The site on this target, a KOW domain-containing protein from Clostridia, posed a problem of mixed chemistry. Its strands presented small or nonpolar residues such as Gly24, Val25 and Leu31 alongside polar ones, while a neighbouring loop carried a serine, a lysine and a proline. A binder had to cover the nonpolar surface without stranding the polar groups around it.

Target sequence: MLRRGTVVVSLKGHDQGTLMCVLGVNEKAVLVCDGRERKLSKPKSKNPKHIRPLDRYLSEEQLRTDKQIRKALKLIAEE

Starting design, a 93-residue minibinder: NLSQEELSQLPDEDLFEEYEKWLYQMGLYEKSIEEHMKYVKEVKEKNPNKSYREVFRIIKEELEKEAEEAGGDEGEELQTYAILLFMFLELIQ

In silico complex, binder last:
Amino acid sequence: MLRRGTVVVSLKGHDQGTLMCVLGVNEKAVLVCDGRERKLSKPKSKNPKHIRPLDRYLSEEQLRTDKQIRKALKLIAEE
Amino acid sequence: NLSQEELSQLPDEDLFEEYEKWLYQMGLYEKSIEEHMKYVKEVKEKNPNKSYREVFRIIKEELEKEAEEAGGDEGEELQTYAILLFMFLELIQ
């Protein structure tokens, strides 16, 4: 399910193969960041077909800062 | 820091300030938020008989259209606000 907090893998583009988290969605696009190259302050919109959800979710607390996002995504990547 | 229930019950005149607070909680650049809120205020001033809910819907559609036309970093910023405004509108319904 794609919603705020969903962890995704990028399937296309320069960031292909990396983990990101969803900040928001609308009918046509998914807003993502990873807390490193794609920071909270300047997220990226992606086509939903260019990401794969991992059935993992970050909490609102984990989404508060770039550092917390990087930490959470690193832990998920190491599973 | 209002719950969704509290947001949905806000009178229309409070929505400008609450939207601005909500944007800051999302972590966007302060200067970017200030410019966006100036635009919101300008649209409201041009449409004094429309509610903020109506003004937000107008702005969301304008941002989506402009994002497609602009592209690049400008287009990404416009699309970001379009998505966030869609989310805020869902919260206050």

All structures and binding effects described here were computed, and none was measured. At the start, the binder's fifth helix lay against the target's strands, with Thr80, Ile83, Leu84, Phe86 and Met87 doing the packing. From the same helix, Glu76 hydrogen-bonded to the target's Ser45 and Asp73 formed a salt bridge with its Lys42. Binder Met26 met the target's Arg4, and the following loop reached its Ser41. Each step was compared with the baseline, the best design up to that point.

Step 1 combined L28Y and Y29N, and the variant's predicted affinity was far below the baseline's. Both binder loop residues had packed against the target's Ser41. The substitutions put a larger ring at one position and a short amide at the other, and no reliable bound arrangement emerged to show which mattered.

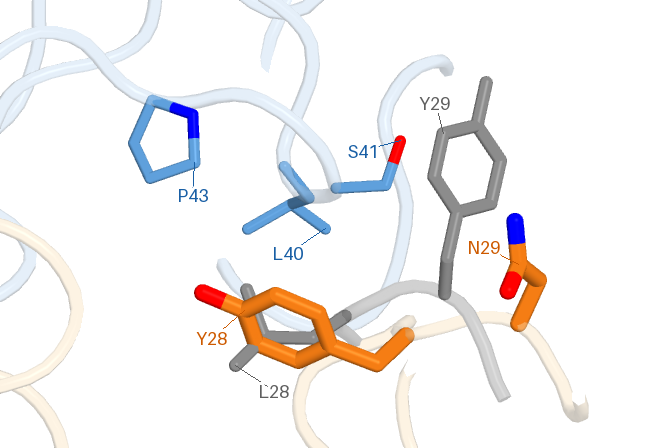
L28Y and Y29N near target Leu40, Ser41 and Pro43, with old side chains in gray, new ones in orange and target residues in blue. Throughout, dashed lines are the polar contacts of just the one model drawn; the discussion ignores those that don't recur across predictions.

When L28A and I83M were introduced in step 2, modelled binding weakened sharply. Binder Ile83 had covered the target's Gly24, Val25 and Leu31. Methionine is also nonpolar but longer and more flexible, while alanine removed most of the side chain that had met the target's Ser41. Either could have loosened the fit, but the complex was too uncertain to tell.

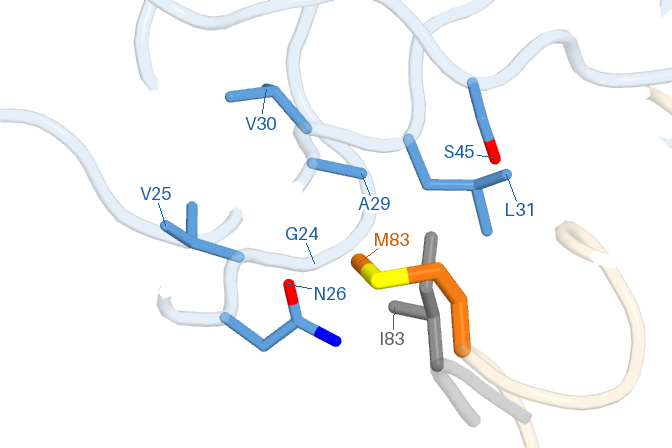
I83M beside target Gly24, Val25, Leu31 and their neighbours.

Step 3, E64D with M87I, brought a large predicted loss in affinity. Binder Glu64 had only grazed the target's Asn26, whereas Met87 had rested on its Gly24. Glycine leaves the backbone exposed, and a flexible methionine may lie over it more easily than a branched isoleucine. Without a dependable model of the complex, that remained a guess.

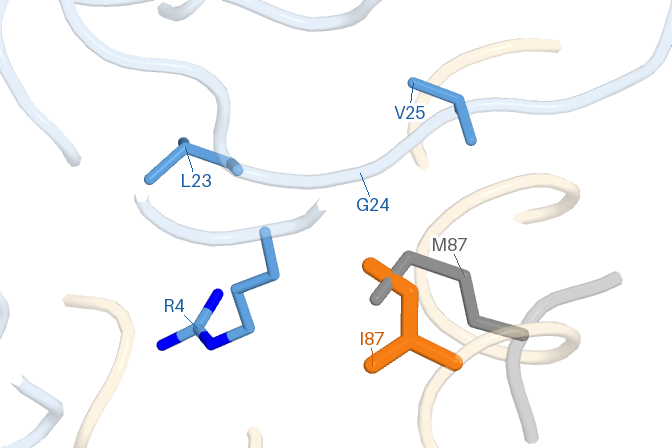
M87I with target Arg4, Leu23, Gly24 and Val25.

The variant in step 4, L28Y with M87H, appeared in the predictions to bind much more weakly than the baseline. Polar aromatic rings replaced the binder's nonpolar contacts with target Ser41 and Gly24. Such rings need both room and hydrogen-bond partners, though no convincing placement was found in which to check either.

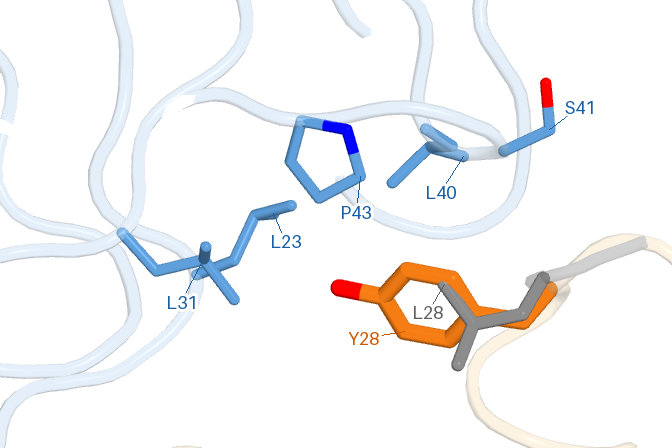
L28Y, laid onto the earlier design's pose, near target Leu40, Ser41 and Pro43.

With Y29N and M87L in step 5, computed binding fell steeply, and the binder again had no well-defined position. Leucine kept the nonpolar character of the methionine on the target's Gly24 but had less reach. Asparagine, however, also removed the ring beside the target's Ser41, so the loss could not be pinned on position 87.

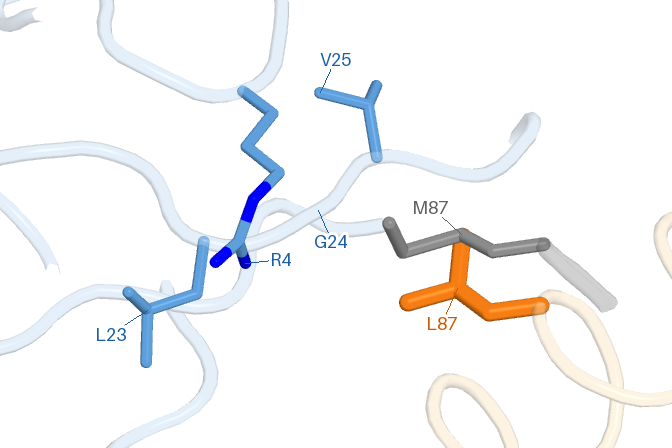
M87L with target Arg4, Leu23, Gly24 and Val25.

Step 6 paired M26L with F86Y and gave essentially no change in predicted affinity. Binder Leu26 only brushed the target's Arg4 and Leu40, where methionine had packed on Arg4. Tyr86 kept the phenylalanine's contacts with target Asn26 and Glu27, polar neighbours that could plausibly accommodate a hydroxyl. Binder Tyr29 also gained a backbone hydrogen bond to the target's Ser41. These shifts may have been minor or may have cancelled, and the starting design remained the baseline.

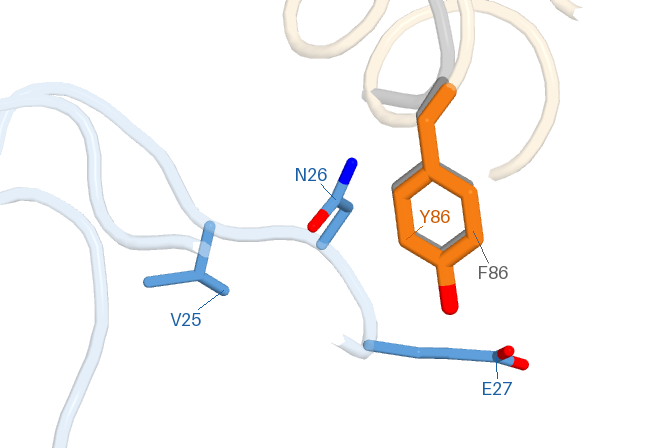
F86Y beside target Val25, Asn26 and Glu27.

Step 7 introduced Y29T and Q79M, and predicted affinity rose above the baseline's. Binder Gln79 had only skimmed the target's Asn26, Ala29 and Ser45, but Met79 packed against Ser45. Binder Ile83 added a contact with target Asn26, and Met87 one with target Leu23, while Thr29 kept little contact with target Ser41. Methionine may have extended the helix's nonpolar face without an amide to desolvate, although the pair shared the credit. Both substitutions entered the new baseline.

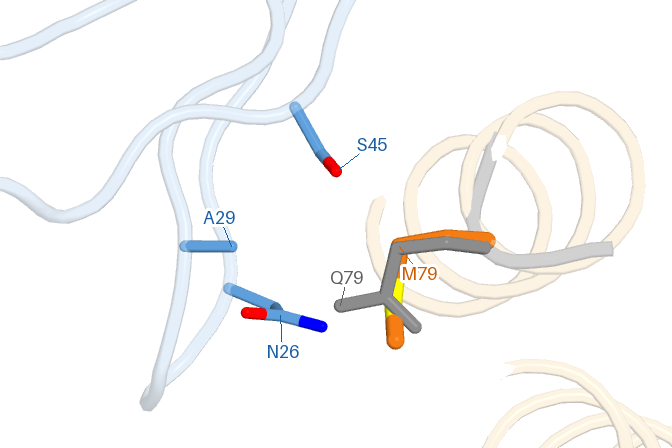
Q79M among target Asn26, Ala29 and Ser45.

Once L28I and F86Y were made in step 8, binding was expected to weaken greatly. Binder position 28 lost its packing on the target's Ser41 and just reached Leu40, while Tyr86 stayed on target Asn26. Binder Glu76 traded its hydrogen bonds with target Ser45 for a salt bridge to Arg38, and Leu84 left target Leu31, though Met79 gained target Ala29. Since F86Y had been tolerated in step 6, suspicion fell on isoleucine's branching near the loop backbone, but the baselines differed.

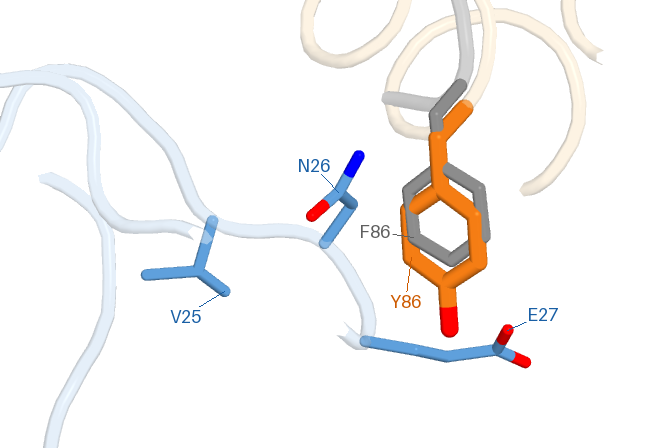
F86Y against target Val25, Asn26 and Glu27.

I83V with F86L, in step 9, produced a large computed drop in affinity and no trustworthy complex. Both substitutions shrank side chains on the binder's contact helix. Ile83 had spanned target Gly24, Val25, Asn26 and Leu31, and Phe86 had lain on Asn26. Nonpolar packing depends on close fit, so the smaller pair may have left gaps.

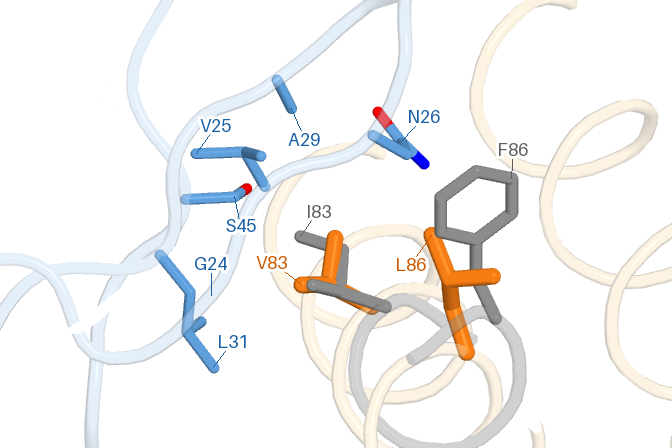
I83V and F86L facing target Gly24, Val25, Asn26 and Leu31.

In step 10, the E76V and I83Y variant seemed, by prediction, a far weaker binder than the baseline. Valine could not reproduce the side-chain hydrogen bonding of binder Glu76 with the target's Ser45, and tyrosine placed a broad ring where isoleucine had fitted against the strands. The binder's placement was unresolved, so both explanations were inferences.

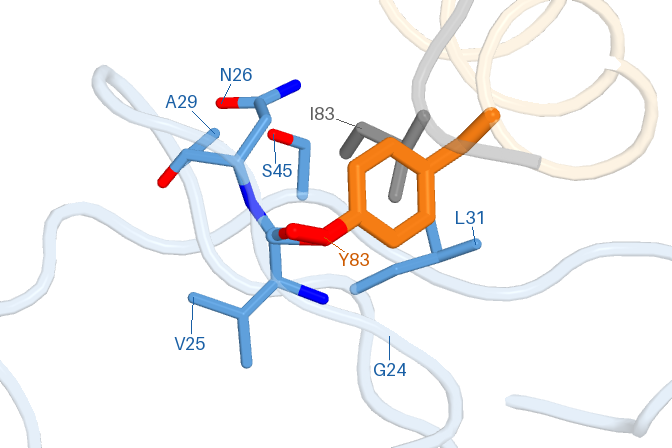
I83Y with target Gly24, Val25, Asn26 and Leu31.

When step 11 brought in L28I and T80N, predicted binding deteriorated severely, leaving no credible docked structure. Binder Thr80 had packed between the target's Leu31 and Pro43. Asparagine lacks threonine's methyl group and would bring an amide to those nonpolar neighbours. L28I had already accompanied a loss, however, so the cost of T80N itself was unknown.

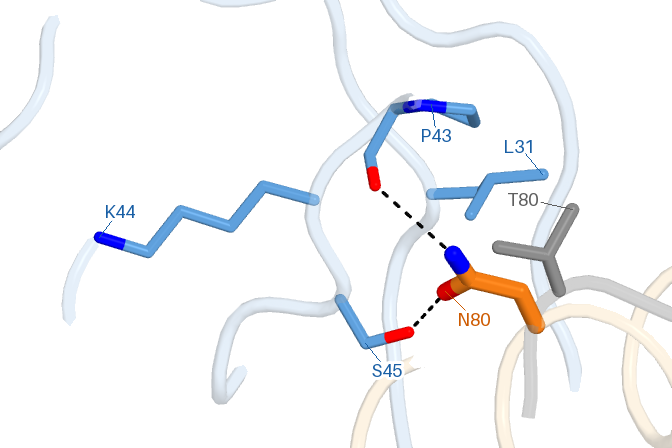
T80N near target Leu31, Pro43, Lys44 and Ser45.

Step 12, E76L with I83R, showed a large loss of modelled affinity. Leucine removed the binder's carboxylate beside target Lys44 and Ser45, and arginine put a charge at the position that had covered target Val25 and Leu31. Burying an unpaired charge is generally costly, though the prediction settled on no arrangement that could confirm this.

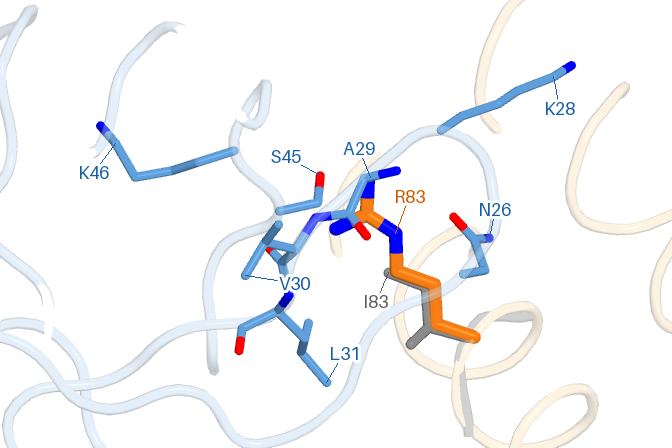
I83R, laid onto the earlier design's pose, near target Asn26, Ala29, Leu31 and Ser45.

The L63Y and I83F variant of step 13 had much lower computed affinity than the baseline and no reliable binding geometry. Binder Leu63 had made no consistent contact with the target, making crowding by Phe83 against the strands the more direct explanation. An effect of Tyr63 on the binder's own fold could not be excluded.

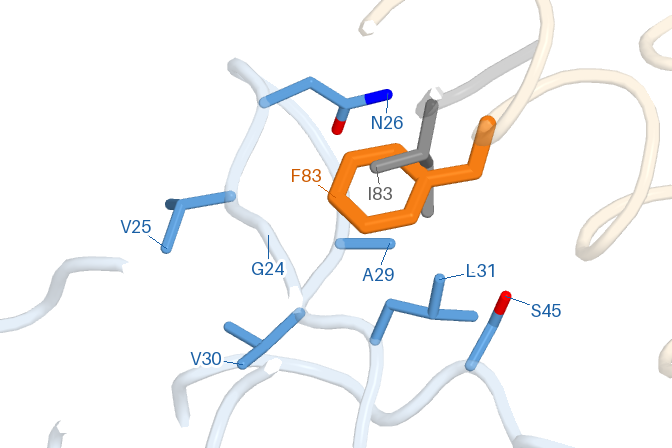
I83F beside target Gly24, Val25, Asn26 and Leu31.

With T29A and E76S in step 14, predicted binding improved. Binder Ala29 formed a backbone-to-backbone hydrogen bond with the target's Ser41, which threonine had scarcely touched. Ser76 kept the hydrogen bond to the backbone of target Ser45, giving up glutamate's other contacts with Ser45 and Lys44. Binder Leu28 shifted from target Ser41 to Pro43, Glu68 gained target Lys28, and Met79 gained target Ala29, while Met87 left target Leu23. The smaller side chains may have let the binder settle more snugly, though neither was tested alone. Both were carried into the baseline.

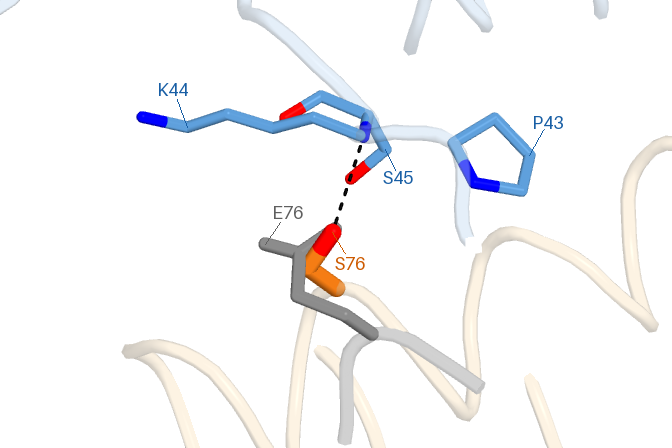
E76S beside target Pro43, Lys44 and Ser45.

Step 15 combined L28H with the reversion S76E, and the computed result was a large loss in affinity. Binder His28 still packed on the target's Pro43, but Glu76 made only glancing contact with target Lys44 and Ser45. The hydrogen bonds from binder positions 76 and 29 disappeared, as did Glu68's packing on target Lys28, although Met87 regained target Leu23. Glutamate had bonded well in earlier baselines, so histidine may have displaced the binder, or the longer side chain may no longer have suited this arrangement.

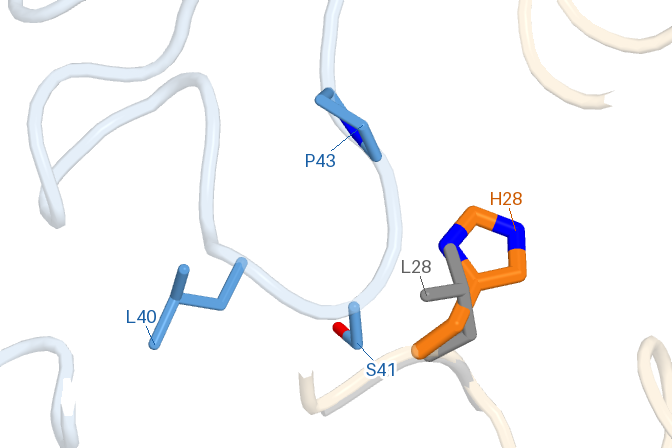
L28H near target Leu40, Ser41 and Pro43.

In step 16, E77Q with F86L left predicted affinity far below the baseline's. Binder Glu77 had packed against the target's Lys42 and formed a salt bridge with it, whereas neutral glutamine hardly reached it. Leu86 still met target Asn26, but binder Met87 lost target Gly24. The missing charge pair was a plausible cause, yet F86L had also figured in the loss at step 9.

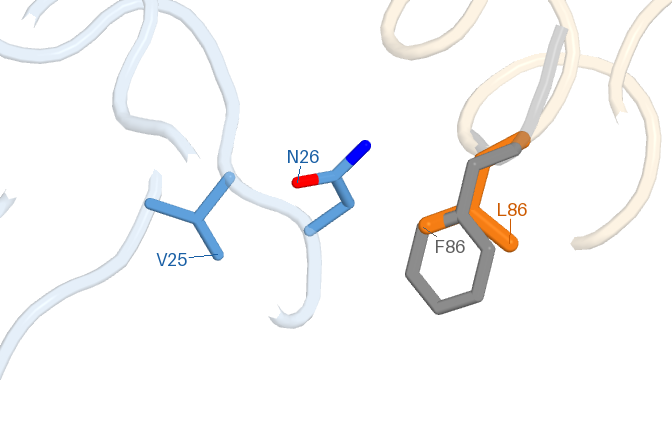
F86L beside target Val25 and Asn26.

The best design overall came from step 14. It differed from the start by Y29A, E76S and Q79M, had a confidently modelled interface, and was predicted to bind far better.

Final design: NLSQEELSQLPDEDLFEEYEKWLYQMGLAEKSIEEHMKYVKEVKEKNPNKSYREVFRIIKEELEKEAEEAGGDEGSELMTYAILLFMFLELIQ

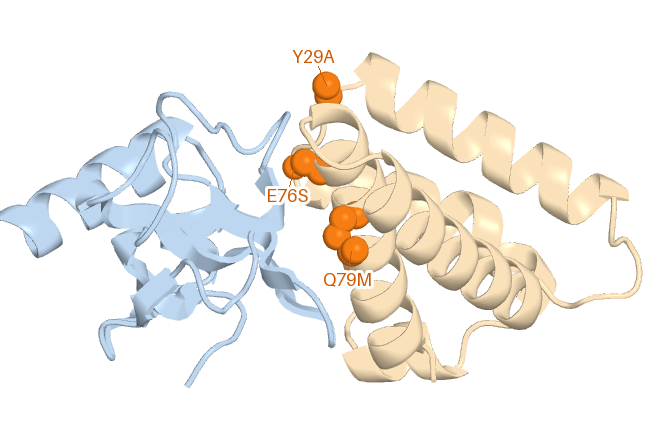
The whole final complex, with the target in pale blue, the binder in pale orange and side chains that differ from the start as orange spheres.

For this target, the predictions favored a helix with a closely fitted, largely nonpolar face. Binder Ile83 was central, spanning target Gly24, Val25, Asn26, Ala29 and Leu31. Around it, Thr80 and Leu84 covered target Leu31, Met87 lay on Gly24, and Met79 met Ala29 and Ser45. Binder position 86 suited an aromatic ring against target Asn26.

At the edges, the favored design used a small serine at binder position 76 and an alanine at 29 to reach the backbone of target Ser45 and Ser41. Binder Leu28 packed on target Pro43 and Met26 on Arg4, while Glu68 and Glu77 paired with target Lys28 and Lys42.

The predictions argued against replacing binder Leu28, Ile83 or Met87, even with similar nonpolar residues, and against shrinking Phe86, putting an amide at 80 or removing the charge at 77. Because every substitution was tested with a partner, those cautions were firmest at positions 28 and 83, where many different replacements accompanied large predicted losses.